# A helical minibinder for a Staphylococcus phage head closure protein

An arginine stands on a loop at the edge of this site, directly after a tryptophan, putting a positive charge beside a broad aromatic surface. It belongs to our target, the head closure protein of a Staphylococcus phage. Every structure and binding effect described here is inferred by computation, not observed in an experiment.

Target: MAYHFNNRIKIVKRISSGPMPNSYKEKLIAEPWADIKTIRGNEYLGSGLTTSEVPVRFIIRYREGITPKQRIKWRNLDFNIESVQNDNGLNRTLTIYGKAYE

Starting binder: DEEEEEEEEGDGEEEKLREEVRLLALEIFIQLNKLIKVTYKLAKKGSKRDQRRLRQAMQAKKKLQSVKKSNLSSKKKLRELRAIKKFIKRLQ

Here is the predicted structure of the unmutated complex.
Amino acid sequence: MAYHFNNRIKIVKRISSGPMPNSYKEKLIAEPWADIKTIRGNEYLGSGLTTSEVPVRFIIRYREGITPKQRIKWRNLDFNIESVQNDNGLNRTLTIYGKAYE
Amino acid sequence: DEEEEEEEEGDGEEEKLREEVRLLALEIFIQLNKLIKVTYKLAKKGSKRDQRRLRQAMQAKKKLQSVKKSNLSSKKKLRELRAIKKFIKRLQ
Repeated sequence: MAYHFNNRIKIVKRISSGPMPNSYKEKLIAEPWADIKTIRGNEYLGSGLTTSEVPVRFIIRYREGITPKQRIKWRNLDFNIESVQNDNGLNRTLTIYGKAYE
Repeated sequence: DEEEEEEEEGDGEEEKLREEVRLLALEIFIQLNKLIKVTYKLAKKGSKRDQRRLRQAMQAKKKLQSVKKSNLSSKKKLRELRAIKKFIKRLQ
């Protein structure tokens, strides 16, 4: 029900940093507090725990400028952003759907 | 026995502990899956070090599942999870 915005995350954008492949730098876009949720409590059971693409929702207070071309860093983990939703269109919270990046 | 309840000064404290258990377990799960995938590819090439790392990472994954399924208190779960995280850090 209530959100707990008590997890610091970084939202970054990769910027090419030279002619070589894999040469990039990260530009910090935002460093908000987030509530972090997973989809189901049983996704860690059995063979369902073998995928490297773990979906995670990051819920933050509304702000502009967050796009799926950006990435999230949390606890030394990297996540690709799949989509960003303005919850109920009310400009109160965003739900950012991410997947852990290899 | 167990009543070793945590000091309950309000529901918020226990809720925070359960939330940290959930988040730490998620963090460890993601780290282990990546580590296993990488070390599996390397171990196939015959590296003894990577074969050992793979076995240890798989053991840690089994331990993670055991802690999640256990009836341990949130504080005890956190201690076990922190130990797993330290172990994984040494494998990377």

The binder has three helices. Helix 1 lays L23, L26 and I30 across a hydrophobic patch that includes the target's W74, L77 and F79, while binder E20 and E27 form salt bridges with that arginine, R75. Helix 2 meets the target loop bearing Y44 and L49. Each step starts from the best design so far and is compared with it, and substitutions carry forward only where noted.

## Helix 1 beside the target's R75

Step 1 models E27K, and the complex is strongly destabilized. The glutamate packs against target R75 and L77 and pairs with the arginine's charge; with lysine, no reliable pose emerges. Repulsion between the two positive side chains is the likely cause.

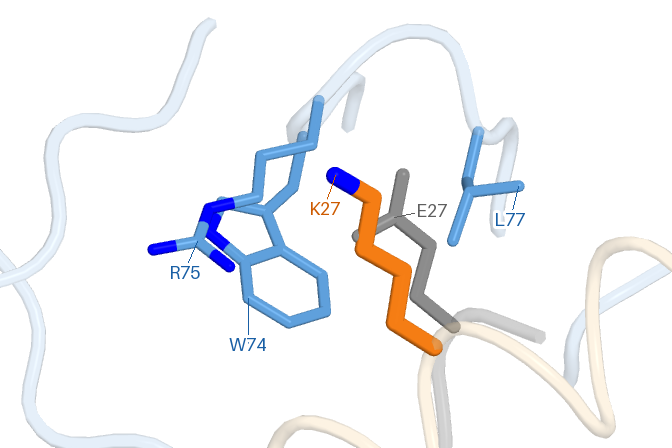
E27K beside target W74, R75 and L77, with the old side chain in gray, the new one in orange and target residues in blue. Here and below, any dashes link polar atoms that lie close in one sampled model; the discussion ignores those that don't recur across predictions.

Following E27A in step 2, predicted binding is essentially unchanged. Alanine gives up the salt bridge and rests against target W74 instead. The ion pair thus seems dispensable, and the trouble with lysine was probably more than the loss of an acid.

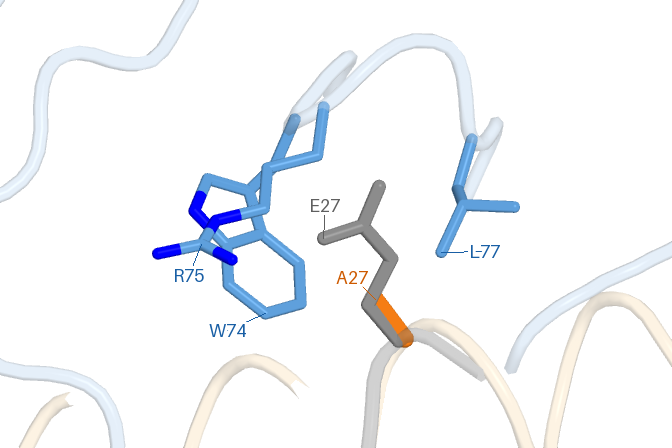
E27A with target W74, R75 and L77.

In the model for step 3, Q31R appears to leave the binder better at binding, and it is kept. Glutamine only grazes target L77, whereas arginine packs against it and hydrogen-bonds to the backbone of target R75. Its longer side chain plausibly supplies both the nonpolar surface and the reach. Binder N33 also gains packing on target T51.

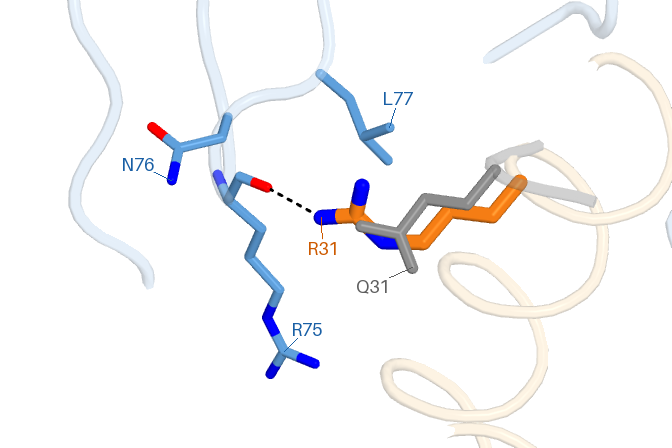
Q31R with target R75, N76 and L77.

## The target's C-terminus and the W74 patch

Step 4 is K34M, whose affinity probably stays level with the best design so far. Methionine lies against target E102 just as lysine does, so the charge here seems to matter little. Nearby contacts shuffle, with binder R22 gaining a salt bridge to target D35 and binder L26 leaving target V56.

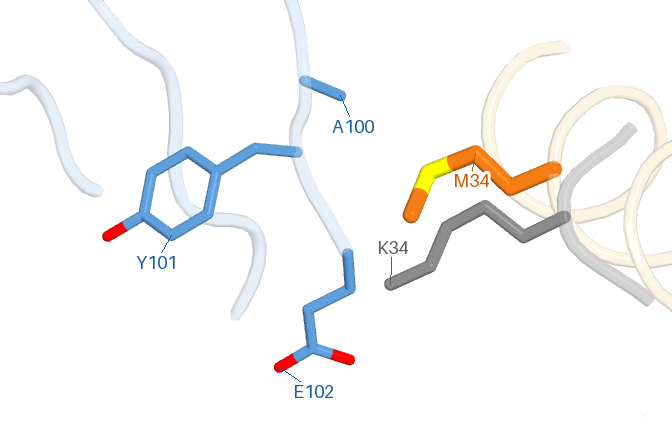
K34M with target A100, Y101 and E102.

When E27F/K61L is modeled in step 5, the complex is severely destabilized. No dependable pose remains to inspect. Binder K61 has no steady contact beforehand, so suspicion falls on a bulky ring replacing the glutamate beside target R75, though the two changes are not separated.

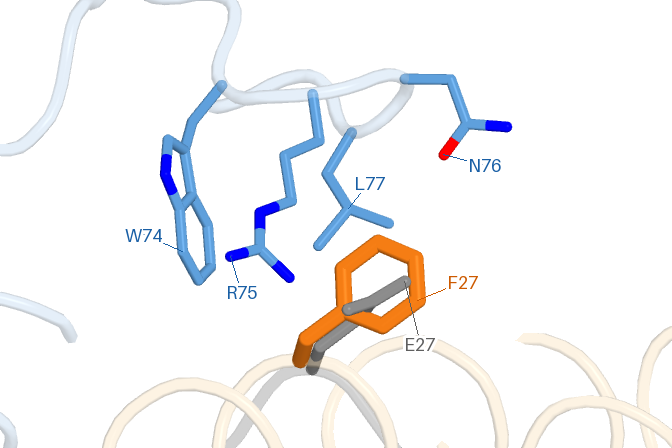
E27F with target W74, R75, N76 and L77.

Following K34L/D50G/Q65K in step 6, the complex shows improved predicted binding, and all three are kept. Leucine leaves target E102 to pack on A100 and Y101, a suitable setting for a branched hydrophobe. Binder position 50 makes no steady contact either way, and position 65 goes from packing on target L45 to brushing L45 and G46. Leucine is an attractive explanation, but the gain belongs to the set.

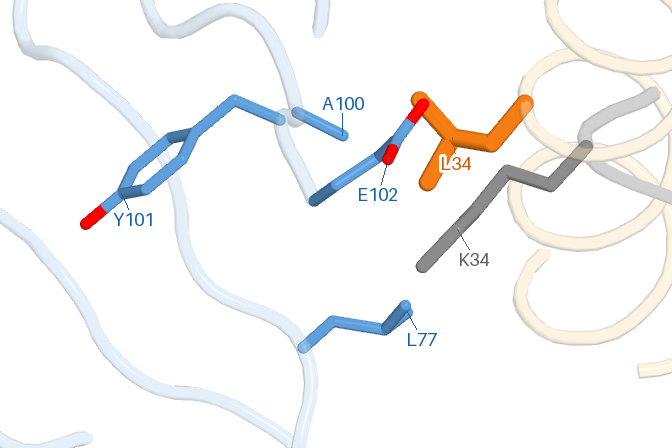
K34L with target L77, A100, Y101 and E102.

Step 7, E27D/Y40N/M58H, appears in the model to make a worse binder. Aspartate retains the salt bridge to target R75 but loses the packing on W74. Binder N40 only skims target T50, and H58 keeps the methionine's contact with target L49 but not G48. Binder E20 also loses its bridge to R75. Thinner packing may be responsible, though no single substitution can be blamed.

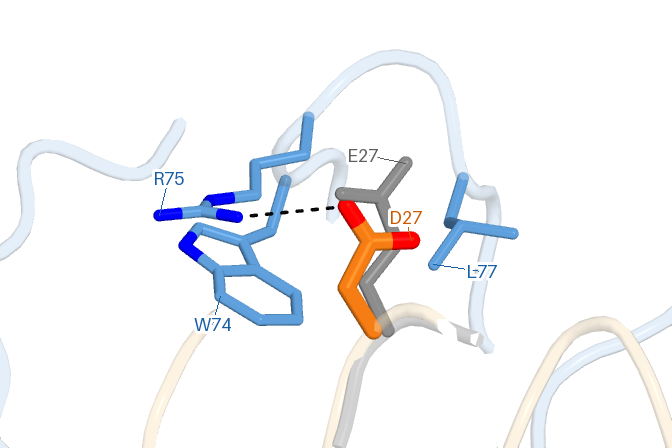
E27D with target W74, R75 and L77.

In step 8, the E27F/K65M variant's affinity probably sinks far below the best design so far. Phenylalanine packs on target W74, R75 and L77, and methionine settles on target L45. However, the salt bridges from binder positions 20 and 27 vanish, as does the hold of binder R31 on target R75 and L77. Both variants containing E27F fare badly while alanine is tolerated, which suggests that the ring crowds this edge.

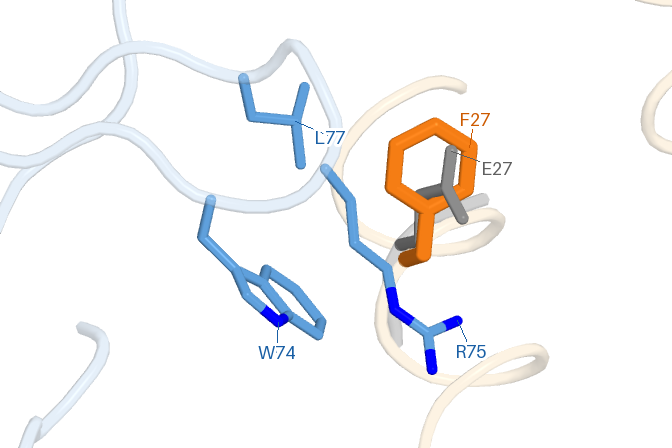
E27F with target W74, R75 and L77.

## The target loop from Y44 to V54

When E8A/F29A is modeled in step 9, the complex is stabilized, and both substitutions are kept. Binder position 8 has no steady contact before or after. At 29, phenylalanine packs on target Y44, L45 and V54, while alanine touches only Y44. Meanwhile, binder K37 gains target T51, and binder K61 packs on target G46 and hydrogen-bonds to its backbone. Removing the ring may let this loop settle closer, although E8A could contribute.

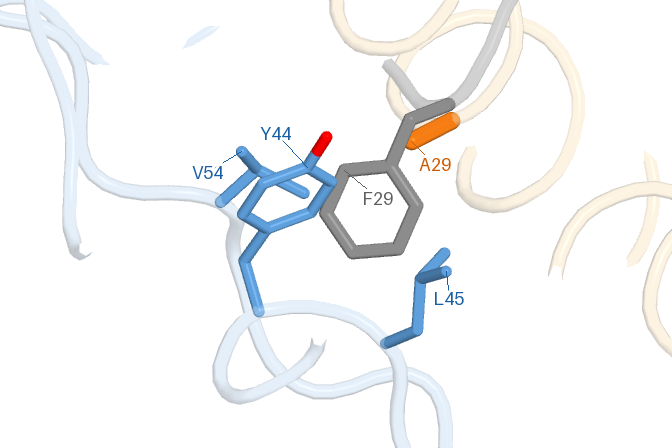
F29A with target Y44, L45 and V54.

Following E4A/N33H in step 10, predicted binding is impaired. Position 4 stays clear of the target. Histidine trades the asparagine's packing on target T51 for contact with V54 and a hydrogen bond to the S52 backbone. Binder A29, K37 and K61 each lose packing on the loop, as if the larger side chain nudges it aside.

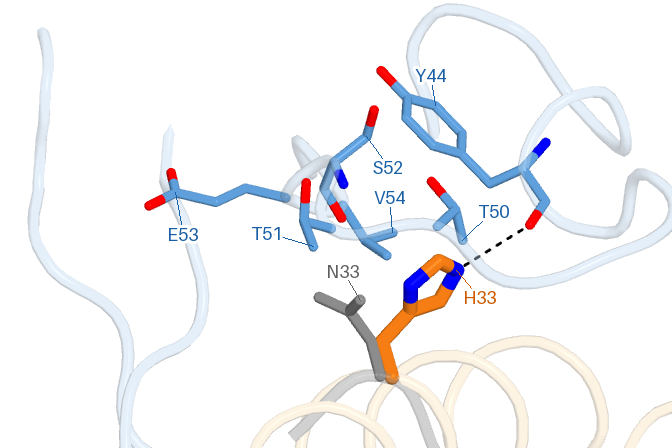
N33H with target Y44 and the stretch from T50 to V54.

In step 11, the model has E14G/R22P/K61L binding much worse. Position 14 makes no steady contact in either form. Proline forfeits the arginine's salt bridge to target D35 and hydrogen bond to the I36 backbone. Leucine packs on target L45 but cannot replace the lysine's hydrogen bonds to the backbone of target G46, G48 and T50. Glycine and proline also tend to weaken helices, so several causes are plausible.

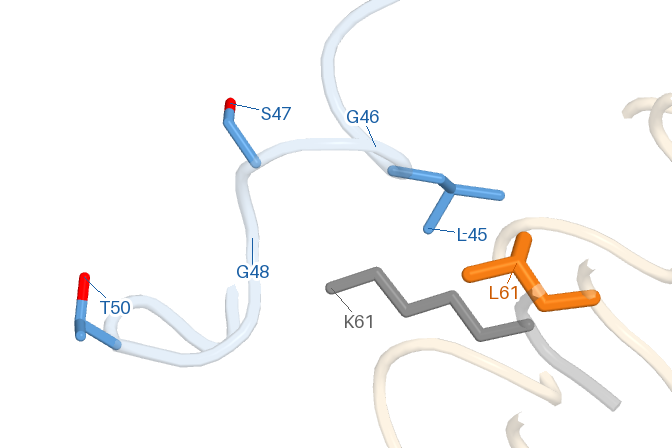
K61L with target L45, G46, S47, G48 and T50.

Step 12 is R31M/K61L/K69E, and its affinity probably falls below the best design so far. Methionine just grazes target L77 and lacks the arginine's hydrogen bond to the R75 backbone. Leucine again gives up the lysine's hydrogen bonds, this time packing on target G48 and L49, while binder position 69 stays out of contact. Losing donors at both 31 and 61 is a likely cost, but their shares are unknown.

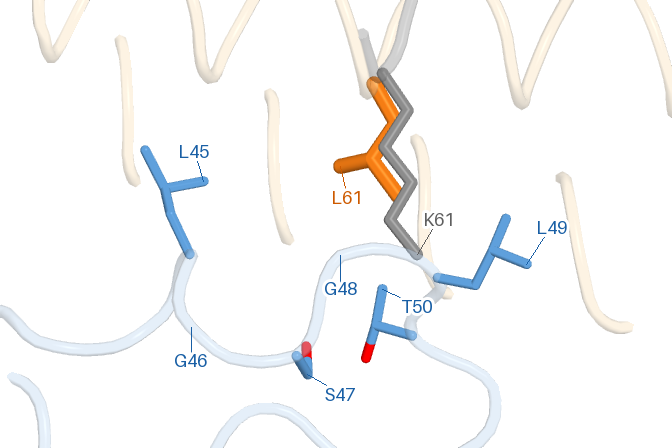
K61L with the target loop from L45 to T50.

## Helix 3 and the rim of the target loop

When L78I/F87E is modeled in step 13, the complex is largely unaffected. Both positions lie on binder helix 3, and neither old nor new side chains make steady contact with the target.

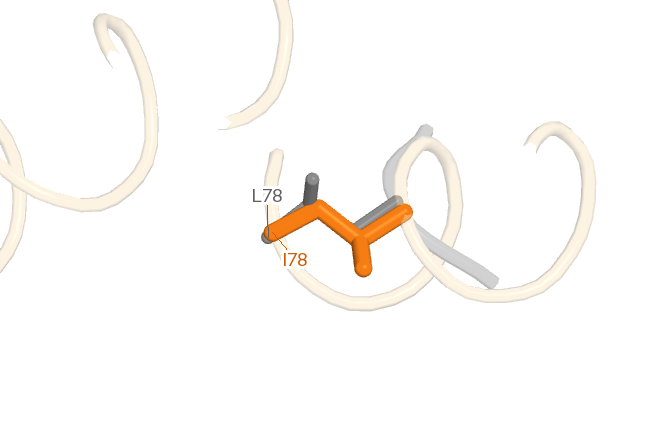
L78I, with no target residue near enough to draw.

Following N33H alone in step 14, the complex shows weaker predicted binding. Histidine again leaves target T51 and hydrogen-bonds to the S52 backbone, now packing on E53 and V54. Binder I30, K37 and L54 lose their packing on target V54, T51 and L49, respectively. This isolates the histidine as unfavorable, apparently because its new contacts come at its neighbors' expense.

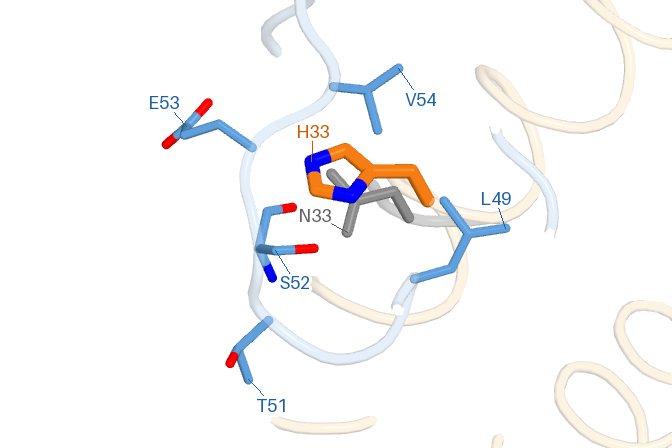
N33H with target L49 and the stretch from T51 to V54.

In the model for step 15, R49E/K68H/K76R appears to bind no better or worse. Binder positions 49 and 76 stay off the target. Histidine preserves the lysine's packing on target N42 and L45, and hydrogen-bonds to N42 instead of Y44. Binder K61 and K65 shed some contacts with the loop at no evident cost.

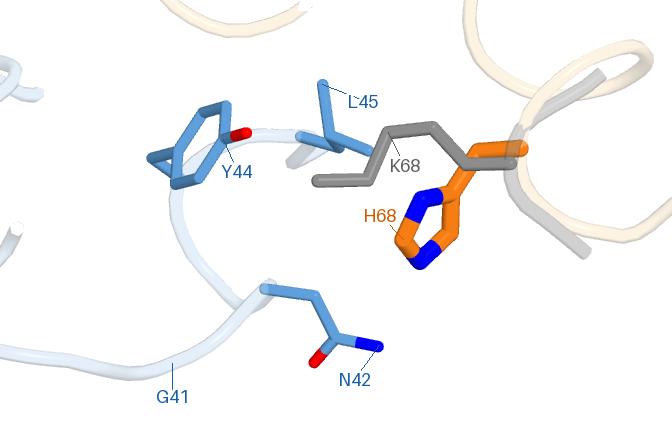
K68H with target G41, N42, Y44 and L45.

In step 16, the E20Y/N33D/L64E variant's affinity probably drops far below the best design so far. The model finds no trustworthy pose, so new contacts cannot be read. Binder E20 has no steady contact beforehand, but N33 packs on target T51 and L64 on target L45. Placing acids at both packed positions could be expensive, since charged groups resist giving up water.

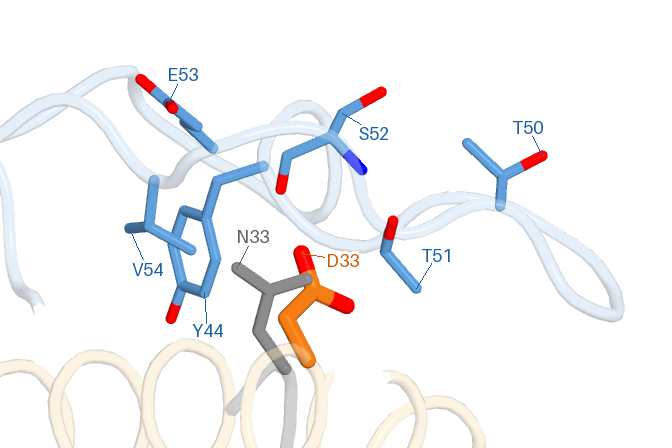
N33D, laid onto the earlier design's pose, with target Y44 and the stretch from T50 to V54.

When E15K/R49E/K68H is modeled in step 17, the complex is about as stable as before. Position 15 loses a glancing contact with target H4, and binder position 49 remains uninvolved. Histidine keeps only the packing on target L45, and binder K61 loses its bonds to target G46 and G48. These individual hydrogen bonds at the rim seem expendable.

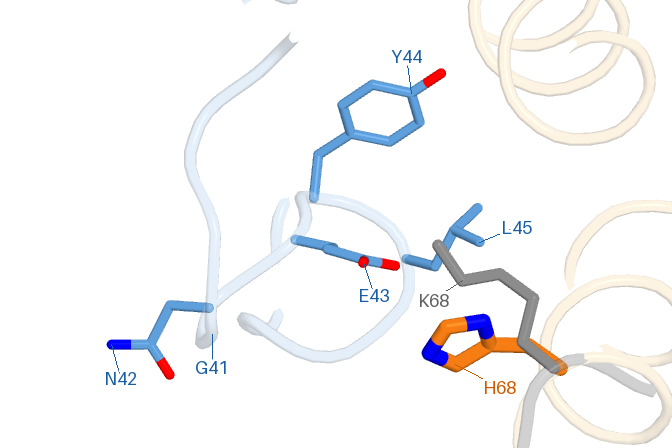
K68H with the target stretch from G41 to L45.

Following L42E in step 18, predicted binding is effectively unchanged. Neither side chain steadily touches the target, and binder K61 loses its hydrogen bond to the target G48 backbone without apparent penalty.

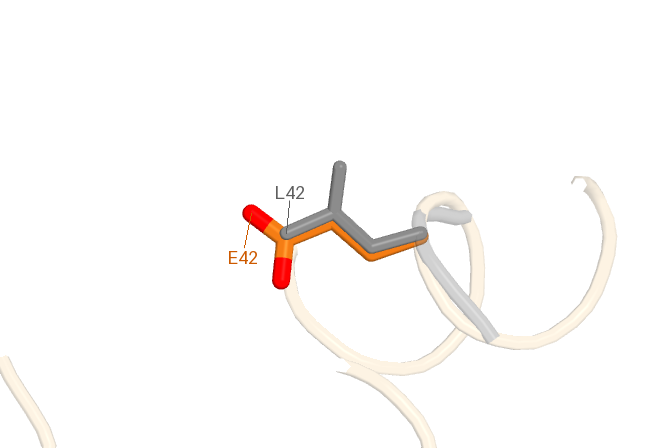
L42E, with no target residue near enough to draw.

## The whole interface

The best design overall comes from step 9 and carries E8A/F29A/Q31R/K34L/D50G/Q65K. It is predicted to bind far better than the starting design, with a confidently modeled interface.

Final binder: DEEEEEEAEGDGEEEKLREEVRLLALEIAIRLNLLIKVTYKLAKKGSKRGQRRLRQAMQAKKKLKSVKKSNLSSKKKLRELRAIKKFIKRLQ

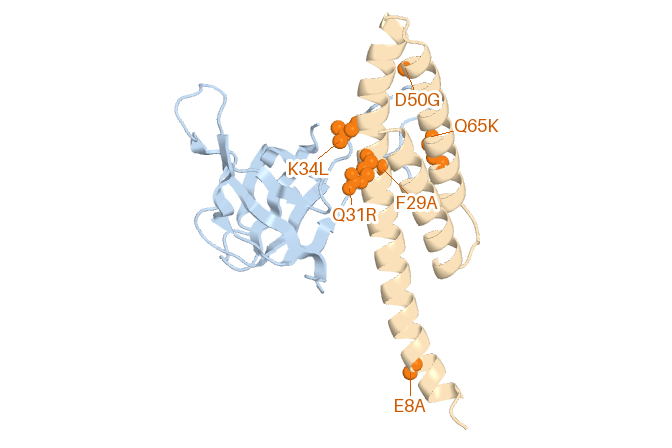
The final complex, with the target in pale blue, the binder in pale orange and side chains that differ from the start as orange spheres.

The predictions favor a hydrophobic stripe on helix 1, where L23, L26 and I30, never varied here, cover the target's W74, L77 and F79. Beside it, arginine at binder position 31 is the one individually demonstrated gain, reaching target L77 and the R75 backbone. Position 27 accepts glutamate or alanine. With less certainty, since they arrived with other changes, the models favor leucine at 34 against target Y101 and alanine at 29 against target Y44.

Along the target loop, they favor a compact, neutral asparagine at binder position 33, leucine at 64 against target L45, and lysine at 61, which can donate hydrogen bonds to the loop backbone even if no single bond seems essential. Binder R22 is best left paired with target D35, while position 68 takes lysine or histidine. The clearest things to avoid are lysine at 27 and histidine at 33. Phenylalanine at 27, proline at 22, leucine at 61 and acids at 33 and 64 are also suspect, though each was modeled only in combination.